Biochemist: The target is ribonuclease HI from Alphaproteobacteria.

Target sequence: MPEPLKLFFDGGCRPNPGRMSVAVFARGIPYVDLDKGTGDNSDAEWLALIHAMEVARTLGATDLVLLGDSMLVVTQATGKAKCRSPELRAHLARFDELKTHFTRLRIRHTGRTSNLAGIALERALDAEAALAHRAEITG

Starting minibinder: MDYLAILEPLALLISELEHPGDEDGKGGLYPDPEARARALRRVRRAFERVYRRMRRALRREEAQ

Here is the predicted structure of the unmutated complex.
């Protein structure tokens, strides 16, 4: 049996609400997008989950374990909590559509300190801020 | 040193220890809850040690 592909996901806004950024970490590789438009932390976390599924598809995986530290998104995606806003319902609809491409999909909560996507996201955001600061000083 | 190469297997092991019945055919890997809790504490400490070294290395890089 092929082993499942395990993907960490994380998303957020700094500030919240504001510019959304997402990261996925799988098989030693970070997949980071620092600008997913404007939204809040919940939207960003949902977009990160969706991004992980899209990455998994490009990697040809059919059995997934998705690892995230947002208890809200984990419980919403597994049907244990409701999505009340139109934005969250749209994310859930996209998740359900993408889910049909996989033979098995499990979602696990992971602690924030061990979420490698969160570590990758923090590093990318810090690097961006450092570059912006240098450009401001020289410009 | 590639800290993420070390952190990833530790993070995956933490996940397996936190979800002992989620994997087909692997639900009995750590059936004793006390042994599992001890293993989880040890792996978390190892993860934290590597993570702190990564953070120190990143701070030195930013300072240069």
């Amino acid at each position: 049996m092929p082993e499942p592909l395990k993907l960490f996901f994380d998303g957020g806004c700094r500030p919240n609400p504001g510019r959304m950024s997402v990261a996925v970490f799988a098989r030693g590789i970070p997949y980071v997008d620092l600008d997913k438009g404007t939204g809040d932390n919940s939207d960003a976390e949902w977009l990160a989950l969706i991004h992980a599924m899209e990455v998994a598809r490009t990697l040809g995986a059919t059995d997934l374990v998705l690892l995230g530290d947002s208890m809200l998104v984990v419980t919403q995606a597994t049907g244990k909590a409701k999505c009340r806003s139109p934005e969250l319902r749209a994310h859930l609809a996209r998740f359900d559509e993408l889910k049909t491409h996989f033979t098995r999909l499990r979602i696990r909560h992971t602690g924030r300190t061990s979420n490698l996507a969160g570590i990758a996201l923090e590093r990318a955001l810090d690097a961006e801020a450092a570059l912006a600061h240098r450009a401001e000083i020289t410009g | 040193m590639d800290y993420l190469a070390i952190l990833e297997p530790l993070a995956l092991l933490i996940s397996e220890l936190e979800h002992p019945g989620d994997e087909d055919g692997k639900g009995g890997l750590y059936p004793d809850p006390e042994a599992r809790a001890r293993a989880l504490r040890r792996v978390r400490r190892a993860f934290e040690r590597v993570y702190r070294r990564m953070r120190r290395a990143l701070r030195r890089e930013e300072a240069q």

Structural biologist: All the structures and binding changes here are computer predictions, not laboratory measurements.

Biochemist: What does D22->Y do to the binder?

Structural biologist: It scores about level with the starting design, which remains our baseline. D22, in the binder's loop, forms a salt bridge with target R108 and a backbone hydrogen bond to target R106. Tyrosine gives these up but lies against both arginines, which may compensate.

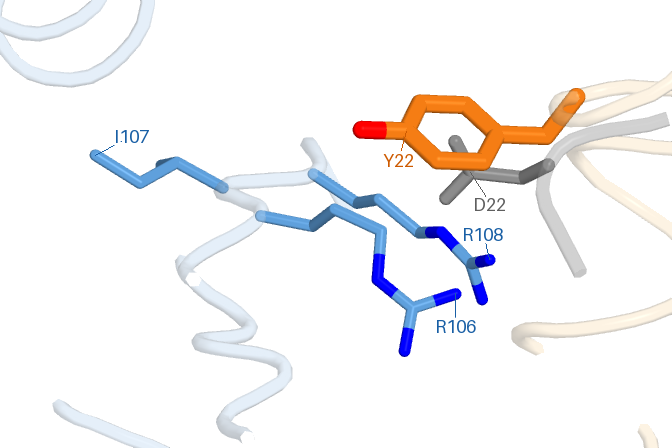
D22->Y near target R106, I107 and R108, with the old side chain gray, the new one orange and target residues blue. Throughout, dashed lines are the polar contacts of just the one model drawn; only those that persist from model to model count as bonds in the text.

Biochemist: And E8->W, in the first helix?

Structural biologist: That is predicted to destabilize the complex. The glutamate rests against target F25, R27 and L116 and hydrogen-bonds to the backbone of R27 and G28. Tryptophan touches more of the target but loses those bonds, and binder L12 loses contact with target F8. The large ring may disturb its neighbors' fit.

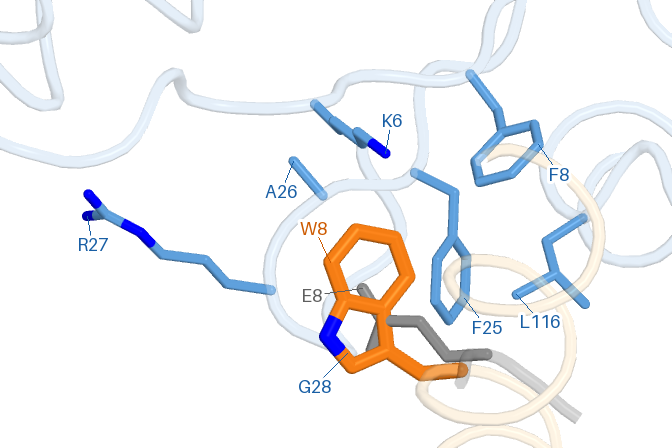
E8->W among target F8, F25, R27, G28 and L116.

Biochemist: How about E18->H + Q64->F?

Structural biologist: This mutant scores below the baseline. Binder E18, in the first helix, only grazes target H109 and T110, and histidine makes no lasting contact. Nor does either residue at the binder's terminal position 64. The contacts don't explain the drop.

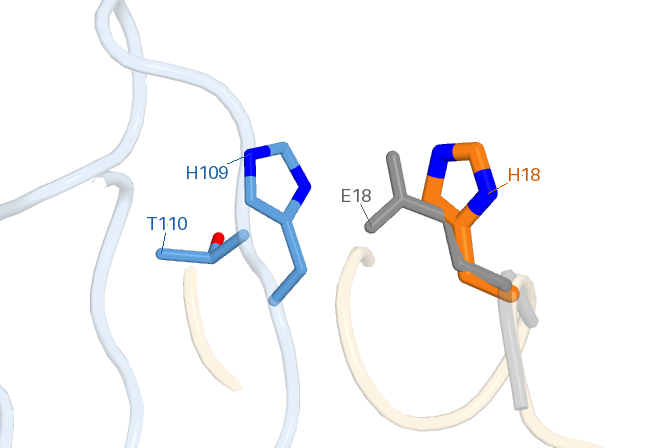
E18->H beside target H109 and T110.

Biochemist: What happens with A11->L + L58->Y, one in each helix?

Structural biologist: It scores far below the baseline. Binder A11 sits against target F8 and L116, and leucine also reaches S114, while binder position 58 stays on target R123. Meanwhile, binder E16 loses its salt bridges to target K6 and R108. Extra bulk at 11 may displace the helix, though the mutations' effects can't be separated.

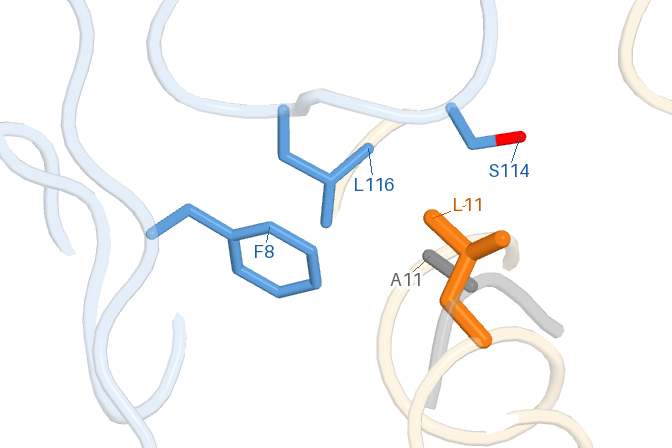
A11->L with target F8, S114 and L116.

Biochemist: What about R55->I, in the second helix?

Structural biologist: The prediction is essentially unchanged. The arginine only brushes target E122, and isoleucine has no steady partner, so there seems little to lose.

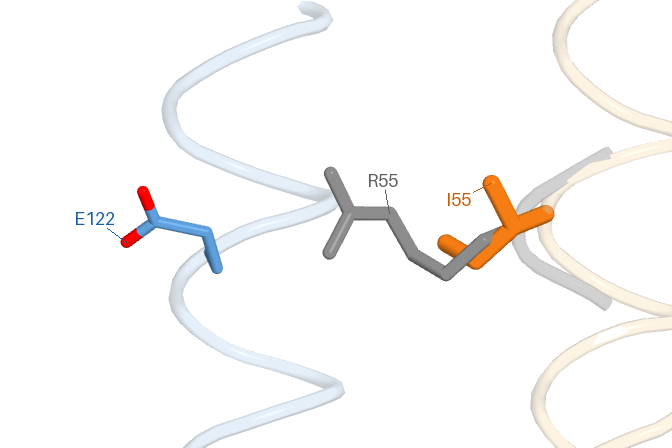
R55->I near target E122.

Biochemist: And L4->S, early in the first helix?

Structural biologist: It scores on a par with the baseline. Leucine touches target F25 and I119, whereas serine keeps only F25. Leucine's hydrophobic contact with I119 apparently adds little.

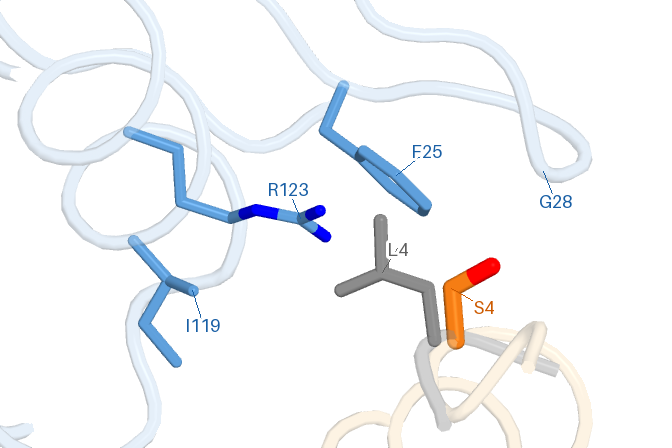
L4->S with target F25, G28, I119 and R123.

Biochemist: How does A11->D + E23->Y + M54->Y + L58->W fare?

Structural biologist: It is predicted to destabilize the complex severely. In the baseline, binder E23 skims target R106, and binder M54 and L58 meet target I119 and R123, respectively. The mutant can't be placed reliably, so its contacts are unknown. Putting a charge at binder position 11, against the target's hydrophobic F8 and L116, is a plausible but unproven cause.

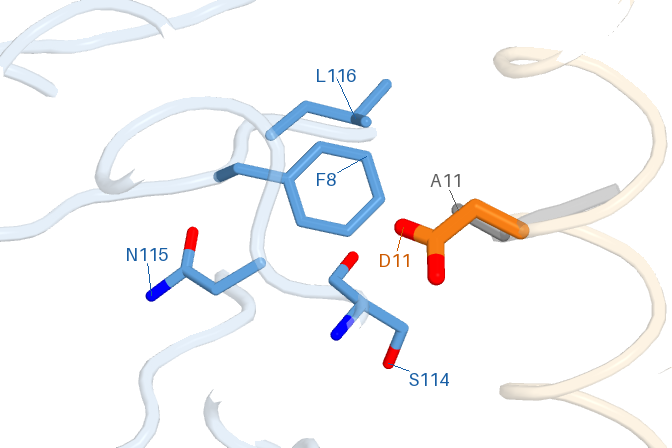
A11->D, overlaid on the baseline's pose, near target F8, S114, N115 and L116.

Biochemist: What does E23->P do alone?

Structural biologist: It makes no appreciable predicted difference. Proline, like glutamate, hardly reaches target R106, and the binder's loop seems to accept the stiffer backbone.

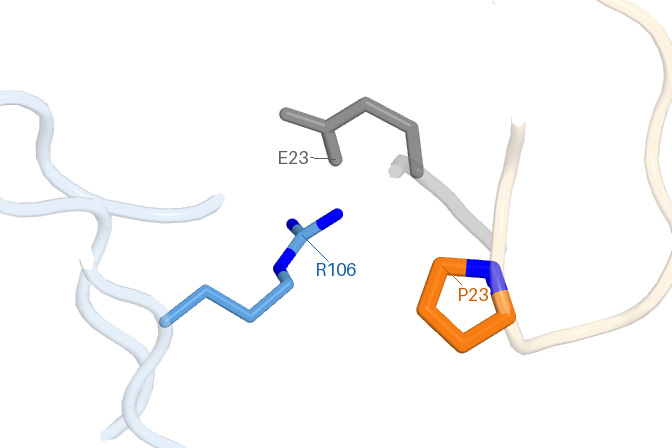
E23->P near target R106, with the old binder overlaid on the new pose.

Biochemist: And E16->P + Q64->R?

Structural biologist: That pair scores below the baseline. Binder position 64 still has no steady contact, but proline at 16 removes the salt bridges to target K6 and R108, and binder H19 no longer rests on R108. Lost charge pairing and proline's tendency to disrupt helices are likely contributors.

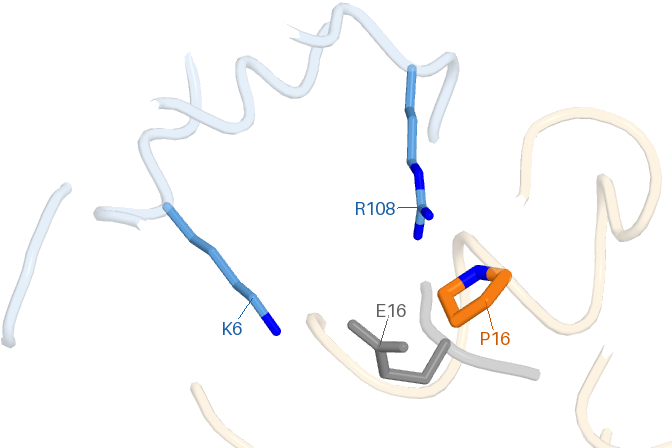
E16->P beside target K6 and R108.

Biochemist: What about A11->K + E16->W?

Structural biologist: This one falls far below the baseline, and its position on the target is too uncertain to read contacts from. A long, charged residue replaces the alanine facing target F8 and L116, and tryptophan can't form salt bridges with target K6 and R108. Either mutation could be responsible.

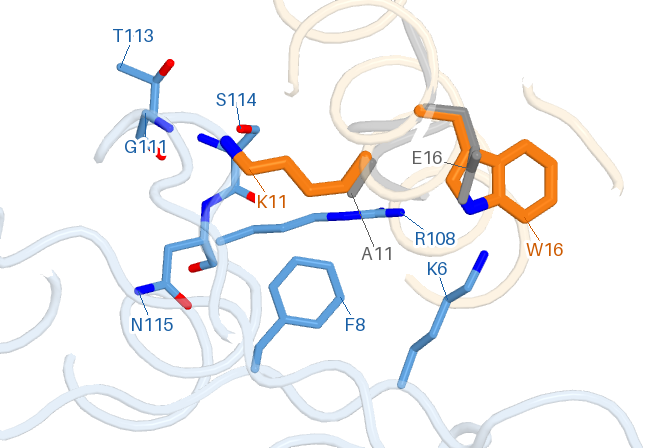
A11->K + E16->W, overlaid on the baseline's pose, near target K6, F8, R108 and S114.

Biochemist: How does L12->M compare?

Structural biologist: It is predicted to destabilize the complex. Both side chains reach from the first helix to target K6 and F8, although binder E8 stops packing against target R27. The contacts explain little; perhaps branched leucine fits this surface better.

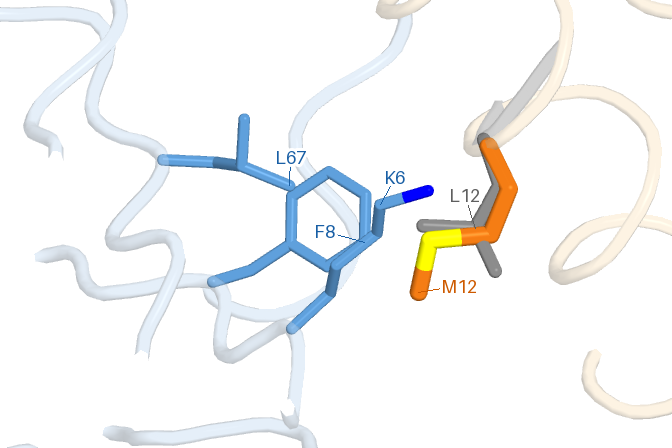
L12->M with target K6, F8 and L67.

Biochemist: Back at binder position 8, what about E8->H?

Structural biologist: It scores about the same as the baseline. Histidine stays against target F25, R27 and L116 without glutamate's hydrogen bonds to the backbone. Those bonds thus look dispensable, suggesting that tryptophan's problem is size or shape.

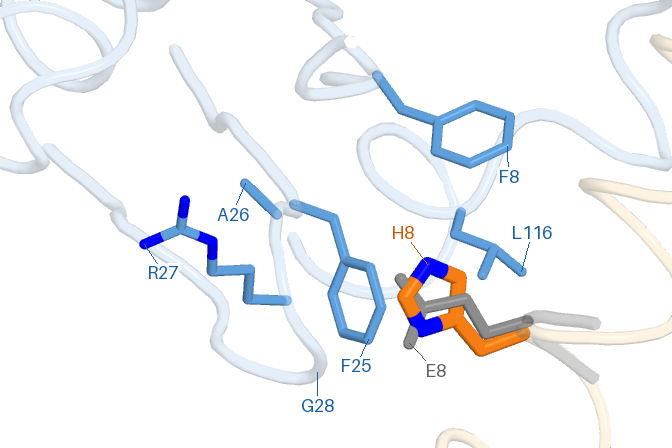
E8->H among target F25, R27, G28 and L116.

Biochemist: And L4->M + E18->D + H19->Y + Y51->N?

Structural biologist: Together they are predicted to be neutral, so the starting design is still the baseline. Binder M4 adds contact with target L116, and binder R55 pairs with target E122. Conversely, binder Y19 keeps target R108 but loses the hydrogen bond to H109, binder N51 scarcely reaches target I119, and binder D18 has no steady partner. Gains and losses may cancel.

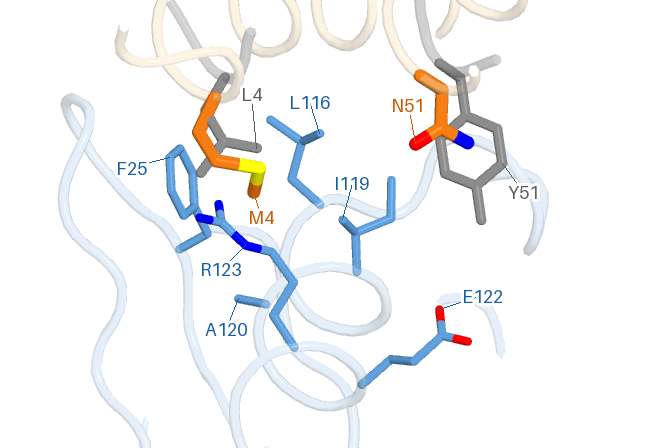
L4->M + Y51->N near target F25, L116, I119 and E122.

Biochemist: What does F47->S do in the second helix?

Structural biologist: It is predicted to stabilize the complex, and this mutant becomes the baseline. Phenylalanine lies against target T113, S114 and L116, while serine just grazes S114. Elsewhere, binder L4 gains target L116, binder A11 trades L116 for S114, and binder D22 gains a backbone hydrogen bond to target R104. The smaller residue may let the binder settle differently, since its own contacts don't explain the gain.

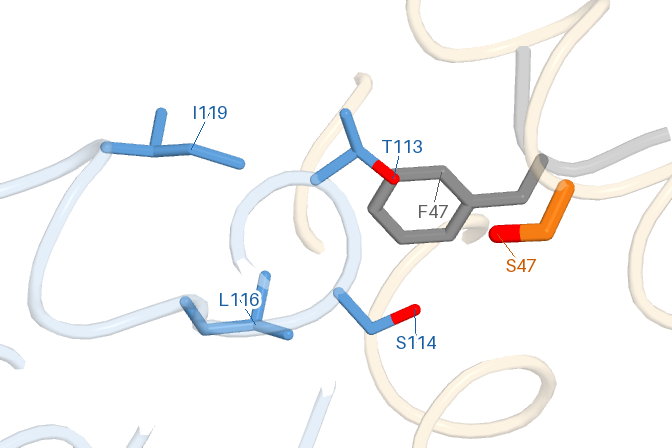
F47->S with target T113, S114, L116 and I119.

Biochemist: From there, what about L4->F + E16->D + S47->F + M54->Y?

Structural biologist: It scores above the new baseline and replaces it, so binder position 47 returns to phenylalanine, against target S114 and L116. Binder F4 keeps target F25 and I119 and exchanges L116 and R123 for A120. Binder D16 preserves the salt bridges to target K6 and R108, and binder Y54, like methionine, rests on target I119. Aromatic rings may cover that hydrophobic patch better, but no single mutation can take the credit.

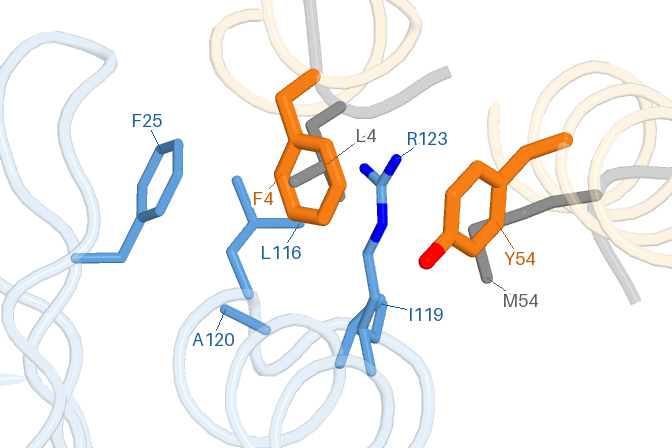
L4->F + M54->Y around target F25, L116, I119, A120 and R123.

Biochemist: And L7->M + G25->S on that baseline?

Structural biologist: The pair is predicted to stabilize the complex and is carried forward. In the first helix, methionine packs against target L116, which leucine only brushes. In the loop, serine lightly touches target R108, where glycine has no steady contact. Binder E23 also moves its salt bridge from target R108 to R104 and takes over binder D22's backbone hydrogen bond to target R106. Fuller packing, the loop adjustment or both could contribute.

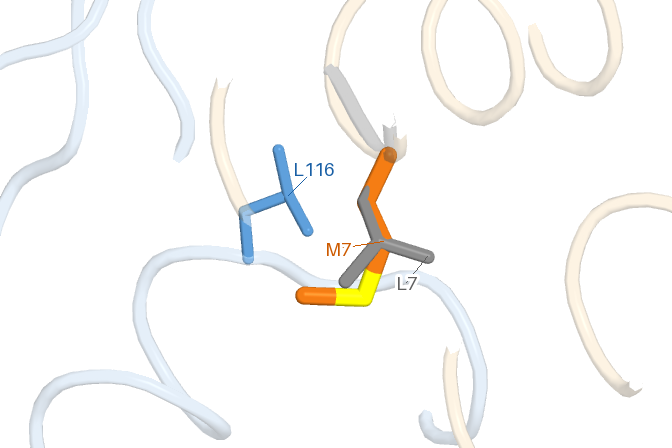
L7->M beside target L116.

Biochemist: Which design comes out best overall?

Structural biologist: That one, which scores far above the start and differs from it by L4->F + L7->M + E16->D + G25->S + M54->Y. Its interface is predicted with confidence.

Final sequence: MDYFAIMEPLALLISDLEHPGDEDSKGGLYPDPEARARALRRVRRAFERVYRRYRRALRREEAQ

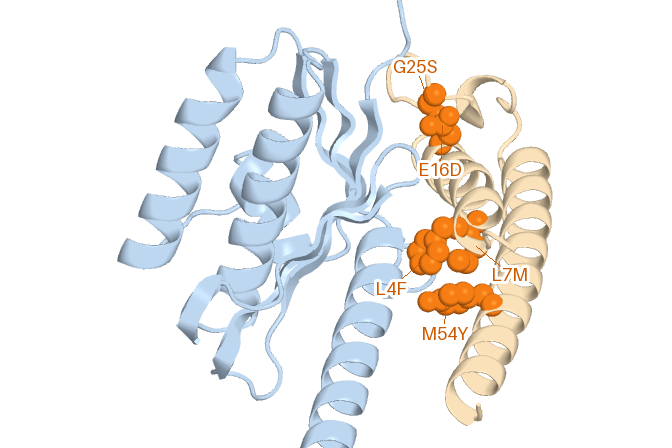
The whole final complex, with the target pale blue, the binder pale orange and side chains that differ from the start as orange spheres.

Biochemist: So what does this target want from a binder?

Structural biologist: The predictions favor hydrophobic cover for target F25, L116, I119 and A120, supplied here by binder F4, M7, Y51 and Y54, although the new residues among these arrive only alongside other mutations. Binder position 47 is less clear: serine scores above phenylalanine as a single mutation, yet the best design has phenylalanine. Against target F8, the predictions favor a small alanine at binder position 11 and leucine over methionine at 12, while binder position 8 accepts glutamate or histidine.

The target's basic residues are met by acids: glutamate or aspartate at binder position 16 for target K6 and R108, and the binder's D22, E23 and D24 for target R108 and R104. The charge at either 22 or 23 appears expendable. The predictions argue against tryptophan at binder position 8 and, on the evidence of combined mutations only, against bulky or charged residues at 11 and proline or tryptophan at 16.